A nanobody against the ribonuclease P protein

A protein surface that mixes charged, polar and oily groups poses a chemical problem: a binder must cover the oily parts while making up for the hydrogen bonds to water that it displaces. Here that surface belongs to the ribonuclease P protein component from Thermodesulfobacteriaceae, and the binder is a nanobody. Every structure and binding effect described is predicted by computation, not measured.

Target sequence: MSSLKKEGLSSKERLTLNKDFKRVFKEGKKIWVGRHLLIIYCPNQLGLRRLGLVVSGKIGKAVERNKVKRLLRELFRKNKELFPEGVDLIMIPHPNLKNLSYGELLELVRKNLSSGRNRNLNAEKTFA

Starting nanobody: QVQLVESGGGLVQAGGSLRLSCAASGSISSKHAMGWYRQAPGKQRELVAAIYADGSTNYADSVKGRFTISRDNAKNTVYLQMNSLKPGDTAVYYCNLAEPKGWRVLSYWGQGTQVTVSS

Folding the sequences together gives this model.
């Protein structure tokens, strides 16, 4: 039984190197989750999903930023099947993400990602 | 649709060299990530080398310093120069192209080319 592996977030699944963040920012495709979250992703040829977070000071003090980081890591860790395999992803929360519970965020992600097959590529949204 | 055709495999003595080519047909953006994988009998397919749109590369530890991946965007072709070949490099080598499309990554594989390194 490997349920812990399915929900784990190992060091191999973390995007840590500056060069990898730069590549994803430069080459990645952008997907918006409502007005709360920007996800940028691109293929990595590694056969696994890697997550990076960019949480700005506009979110708040360190306690608030760490809470948002934990929320996003939990979202990714528990719902890996929602994300394509073999990609590097960067998640960039808008400050208003703090207003969502985990359940609300998950439902928005499901709705936006499950309908993404019908969305135009390169869709743009402006952060408020 | 993208089709990938590998060539350049064959039988070579240990210490020798081979150059693999992977030609992609269809409409290909220079932003696609491309890579070489290999699979030996009874083993899982493993990444050998990858090349990204910005020209950066990634190599398996077992081939670093011996193999070089490169790309000619004008010809839609990726190459794998394999030097100092060892019997452990014997495998079918596969080319892969990863295309981001919507909230998916479309993965295209070639049929493979056999590389056999004799001692």

Residues are numbered sequentially along each chain, not by an antibody scheme. Replacements fall in the nanobody's binding loops, CDR1 to CDR3, and each trial is compared with the working design, the best so far.

Trial 1 changes asparagine 96 to isoleucine and alanine 98 to methionine in CDR3, and is predicted to destabilize the complex greatly. Asn96 originally hydrogen-bonds to target Gln45, while Ala98 rests on target Pro43. Isoleucine cannot make that bond and methionine may crowd the site, but the variant has no reliable docked structure to test either idea.

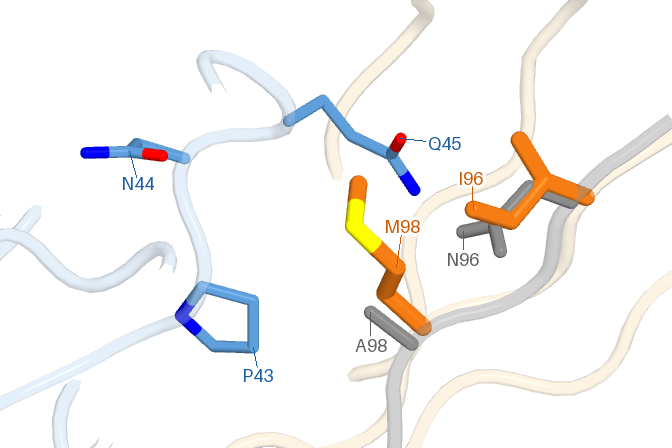
Asparagine 96 to isoleucine and alanine 98 to methionine are overlaid on the earlier pose, with old side chains gray, new ones orange, and target Pro43, Asn44 and Gln45 blue. The close-ups each come from a single predicted structure, whose polar contacts are dashed; the text counts only contacts that most of the models share.

In trial 2, lysine 101 to histidine and valine 105 to alanine are predicted to destabilize the complex severely. In the working design's CDR3, Lys101 only grazes target Tyr41, whereas Val105 lies against target Pro43. Lost nonpolar contact is a plausible cause, though the variant cannot be placed with confidence.

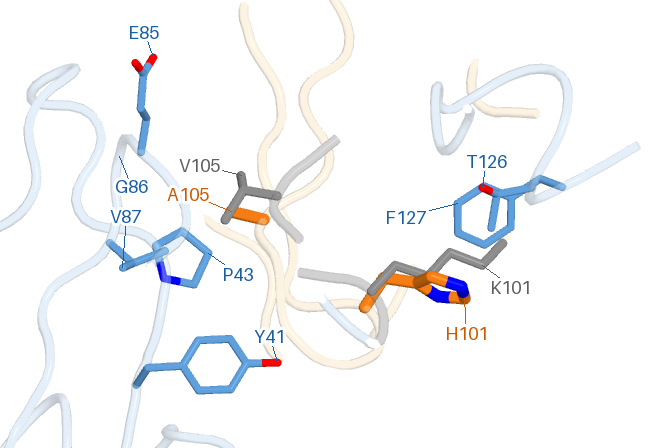
Lysine 101 to histidine and valine 105 to alanine appear with target Tyr41 and Pro43.

Trial 3, arginine 104 to threonine in CDR3, is predicted to stabilize the complex. The long, charged arginine merely brushes target Tyr41 and Pro84; Thr104 hydrogen-bonds to that tyrosine through its backbone. The nanobody shifts, and its Val105 pairs backbones with target Arg119, suggesting that a shorter side chain lets the loop settle. Thr104 is kept.

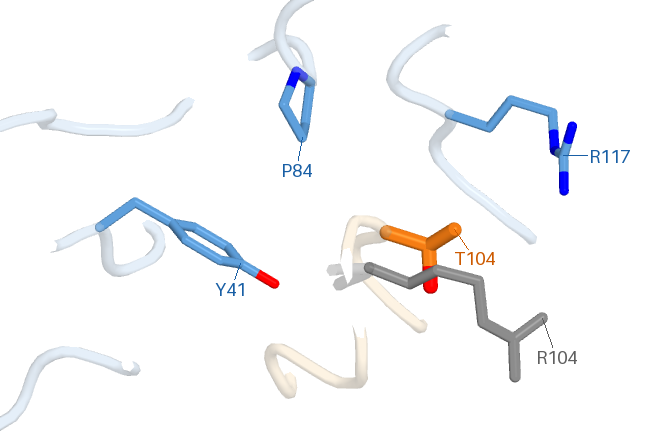
Arginine 104 to threonine is shown in the new pose with target Tyr41, Pro84 and Arg117.

Trial 4 combines alanine 33 to glycine in CDR1 with serine 107 to arginine in CDR3, and is predicted to destabilize the complex. Position 33 retains its backbone bond to target Gln45. Arg107 bonds to target Asn44, Gln45 and Gly86 but gives up serine's backbone pairing with target Arg119 and Leu121. That trade may be costly, as may glycine's flexibility.

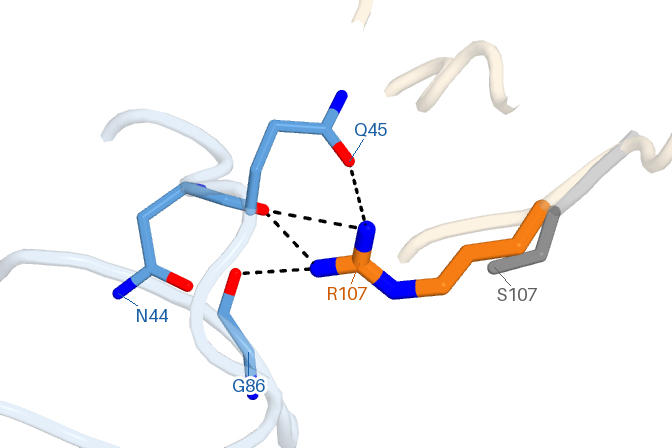
Serine 107 to arginine is shown in the new pose with target Asn44, Gln45 and Gly86.

Alanine 33 to threonine and aspartate 54 to tyrosine, in trial 5, are predicted to stabilize the complex. Thr33 presses against target Gln45. In CDR2, Tyr54 removes a negative charge beside target Glu27 and lies against that residue and neighboring Lys26. Either replacement could be responsible, and both enter the working design.

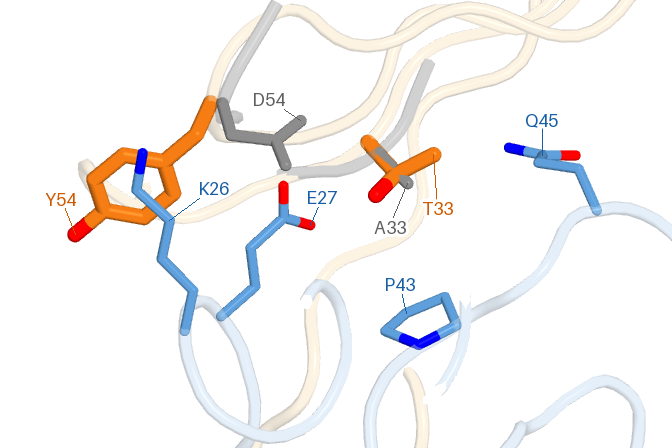
Alanine 33 to threonine and aspartate 54 to tyrosine appear in the new pose with target Lys26, Glu27 and Gln45.

Trial 6 changes lysine 31 to proline in CDR1 and proline 100 to isoleucine in CDR3, a pair predicted to stabilize the complex. Where Lys31 hardly meets the target, Pro31 nestles against its Glu27, Lys29, Cys42 and Pro43. Ile100 keeps contact with target Tyr41 and Pro43, exchanging Lys29 for Cys42. Closer coverage of this patch may explain the gain, and both are carried forward.

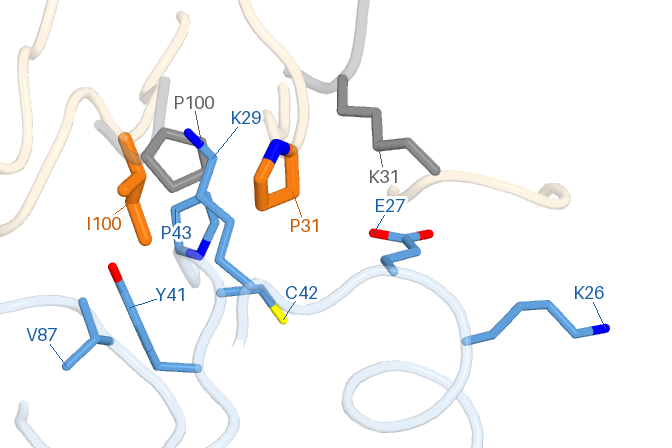
Lysine 31 to proline and proline 100 to isoleucine are drawn with target Glu27, Lys29, Tyr41, Cys42 and Pro43.

In trial 7, tyrosine 52 to asparagine leaves predicted stability about the same. Both residues touch target Arg23 from CDR2, so the aromatic ring seems dispensable. The working design retains Tyr52.

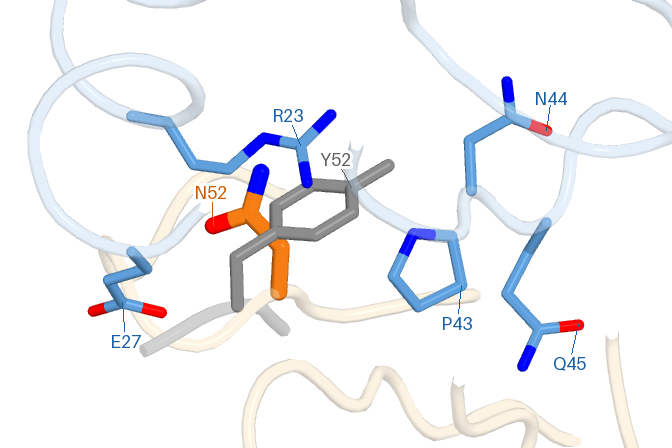
Tyrosine 52 to asparagine appears with target Arg23, Glu27 and Asn44.

Trial 8, serine 107 to asparagine, is predicted to be neutral and is not adopted. Asn107 adds contact with target Asn120 and preserves the bonds to target Arg119 and Leu121, which use backbone atoms common to both residues.

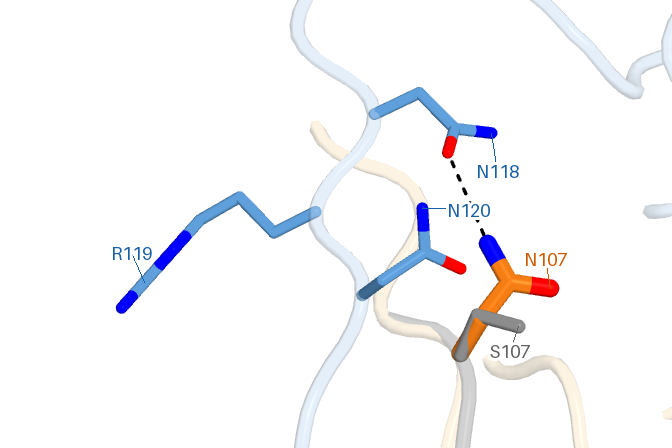
Serine 107 to asparagine is shown beside target Asn118, Arg119 and Asn120.

Trial 9 pairs asparagine 58 to aspartate in CDR2 with serine 107 to alanine, and predicted stability hardly moves. Position 58, previously just skimming target Leu46, forms a salt bridge with target Lys19, while Ala107 loses steady contact with the target. The effects may cancel, or both may be small. Neither replacement is kept.

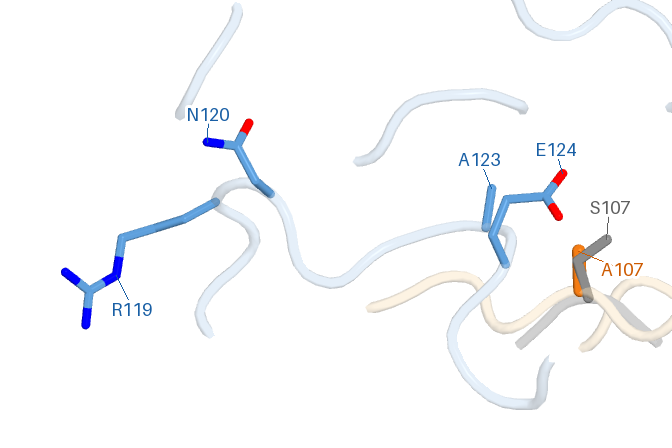
Serine 107 to alanine is drawn with target Arg119, Asn120, Ala123 and Glu124.

In trial 10, tryptophan 103 to phenylalanine is predicted to destabilize the complex. This CDR3 tryptophan sits among target Tyr41, Phe83, Pro84 and Leu113 and hydrogen-bonds to the target backbone at Leu82, Ser114 and Arg117. Phenylalanine occupies the same pocket but lacks the ring NH, and all these bonds disappear. Binder Val105 also loses its backbone pairing, so tryptophan probably helps position the loop.

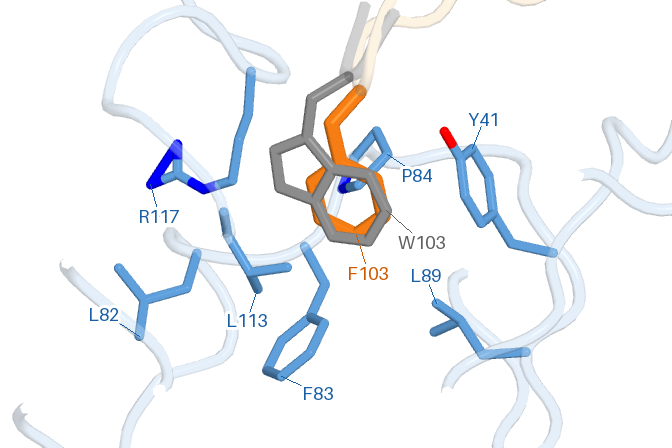
Tryptophan 103 to phenylalanine appears among target Tyr41, Leu82, Phe83, Pro84 and Leu113.

Trial 11, tyrosine 54 to serine, is predicted neither to stabilize nor to destabilize the complex. Serine trades packing against target Lys26 and Glu27 for hydrogen bonds to that glutamate, apparently an even exchange. Tyr54 stays.

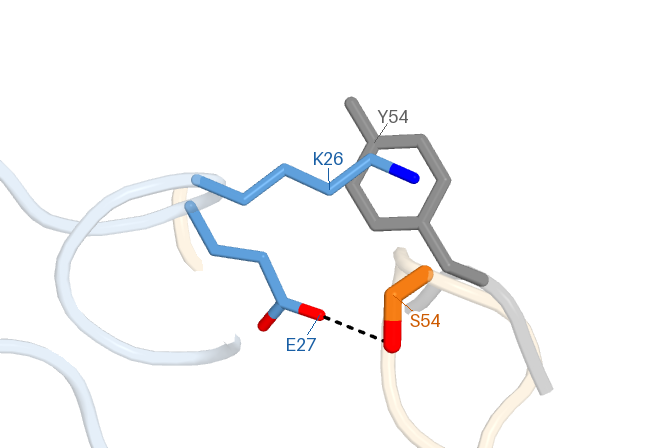
Tyrosine 54 to serine is shown beside target Lys26 and Glu27.

Trial 12 changes tyrosine 54 to aspartate and tyrosine 108 to phenylalanine, with no clear change in predicted stability. Asp54 again puts like charge near target Glu27, although it also touches target Arg23, and Phe108 in CDR3 loses contact with target Leu121. This tolerance suggests that charge relief was not the main benefit in trial 5, though Thr33 is never tested alone. The working design stands.

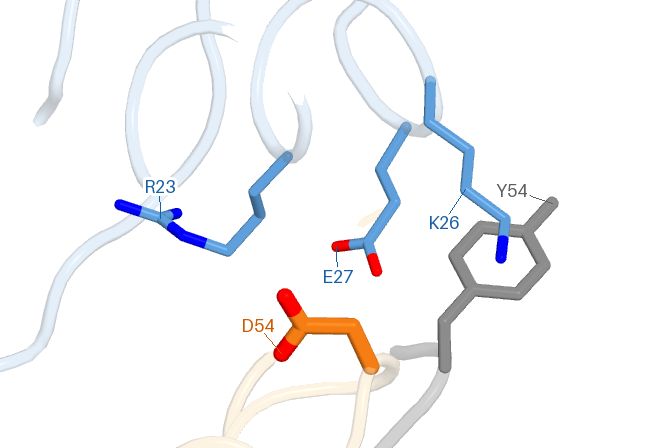
Tyrosine 54 to aspartate is drawn with target Arg23, Lys26 and Glu27.

Methionine 34 to phenylalanine, in trial 13, is predicted to stabilize the complex. Either residue makes only glancing contact with target Gln45, so the contacts do not explain the result. This position usually faces the nanobody's core, where a ring might brace CDR1. Phe34 joins the working design.

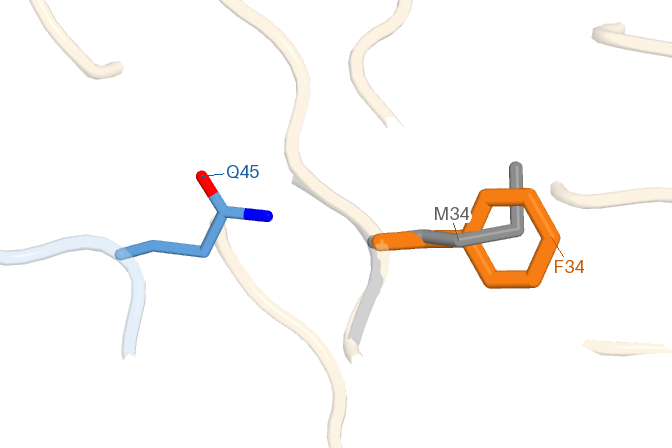
Methionine 34 to phenylalanine appears with target Gln45.

Trial 14, tryptophan 103 to valine, is predicted to destabilize the complex greatly. Valine still reaches target Ile31 and Leu113 but abandons target Tyr41, Phe83 and Pro84, along with tryptophan's hydrogen bonds. Binder Gly102 also loses its bond to target Tyr41. Valine is probably too small for the pocket, which fits the milder loss with phenylalanine.

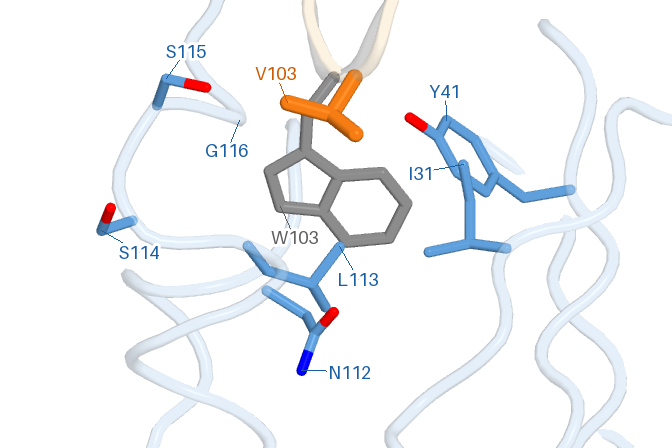
Tryptophan 103 to valine is shown among target Ile31, Tyr41, Leu113 and Ser115.

In trial 15, alanine 53 to serine and serine 107 to valine are predicted to destabilize the complex. In CDR2, position 53 swaps packing against target Glu27 for a backbone hydrogen bond. Val107 keeps its backbone pairing but loses contact with target Asn120, while binder Trp103 and Trp109 lose backbone bonds to target Arg117 and Leu121, respectively. The paired stretch may be fraying, but neither replacement can be singled out.

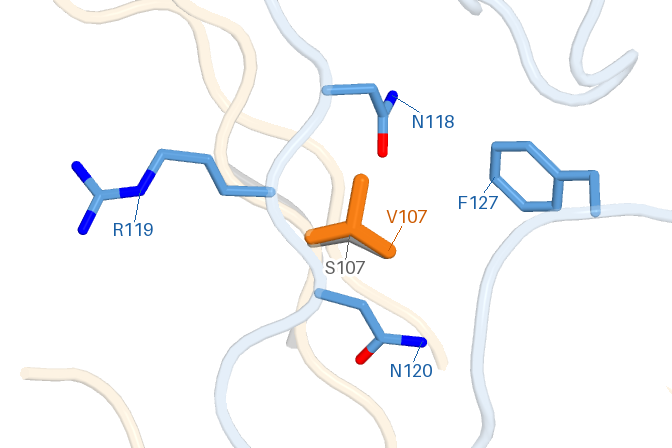
Serine 107 to valine is drawn with target Asn118, Arg119, Asn120 and Phe127.

Trial 16, glutamate 99 to glutamine, leaves predicted stability essentially unchanged and is not retained. Both residues scarcely reach target Pro43 from CDR3, so the charge seems to matter little.

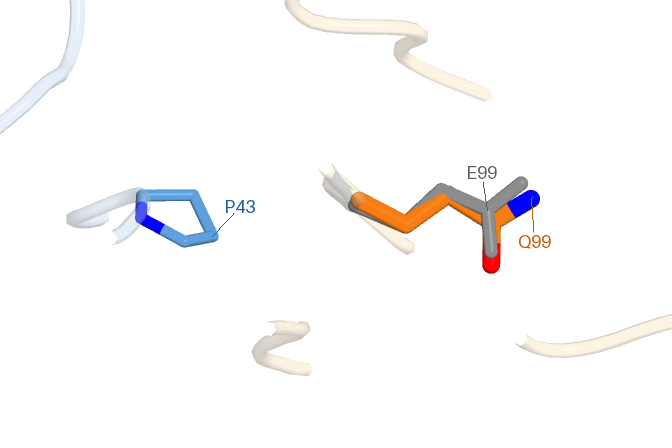
Glutamate 99 to glutamine appears beside target Pro43.

The best design overall comes from trial 13 and carries Pro31, Thr33, Phe34, Tyr54, Ile100 and Thr104. Its interface is modelled with confidence, and its complex is predicted to be far more stable than the starting one.

Final nanobody: QVQLVESGGGLVQAGGSLRLSCAASGSISSPHTFGWYRQAPGKQRELVAAIYAYGSTNYADSVKGRFTISRDNAKNTVYLQMNSLKPGDTAVYYCNLAEIKGWTVLSYWGQGTQVTVSS

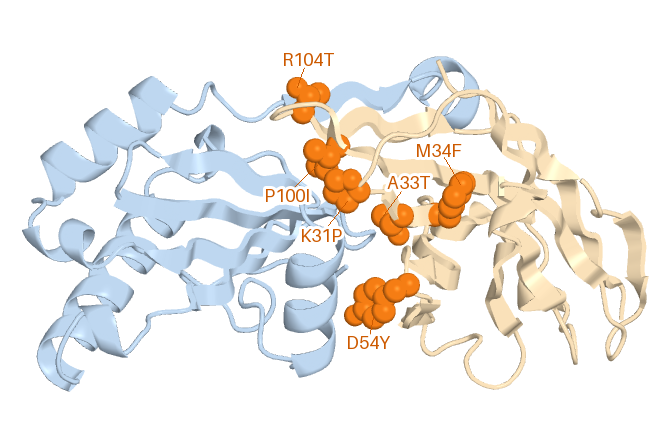
The whole final complex shows the target in pale blue, the binder in pale orange, and side chains that differ from the start as orange spheres.

The predictions favor a binder with tryptophan at 103, large enough to fill the pocket around target Tyr41 and Phe83 and able to donate a hydrogen bond. They favor threonine over arginine at 104, within a stretch whose backbone pairs with target Arg117, Arg119 and Leu121. Around target Pro43 and Gln45, they favor binder Pro31 together with Ile100, and Thr33 as introduced with Tyr54. Phenylalanine is preferred at 34, despite little direct contact.

Binder positions 52, 54 and 99 tolerate the alternatives tried, and 107 accepts serine or asparagine. The predictions argue against shrinking Trp103 and, on the less certain evidence of paired replacements, against putting arginine or valine at 107, trimming nonpolar Val105, or exchanging polar Asn96 and small Ala98 for bulky hydrophobic residues.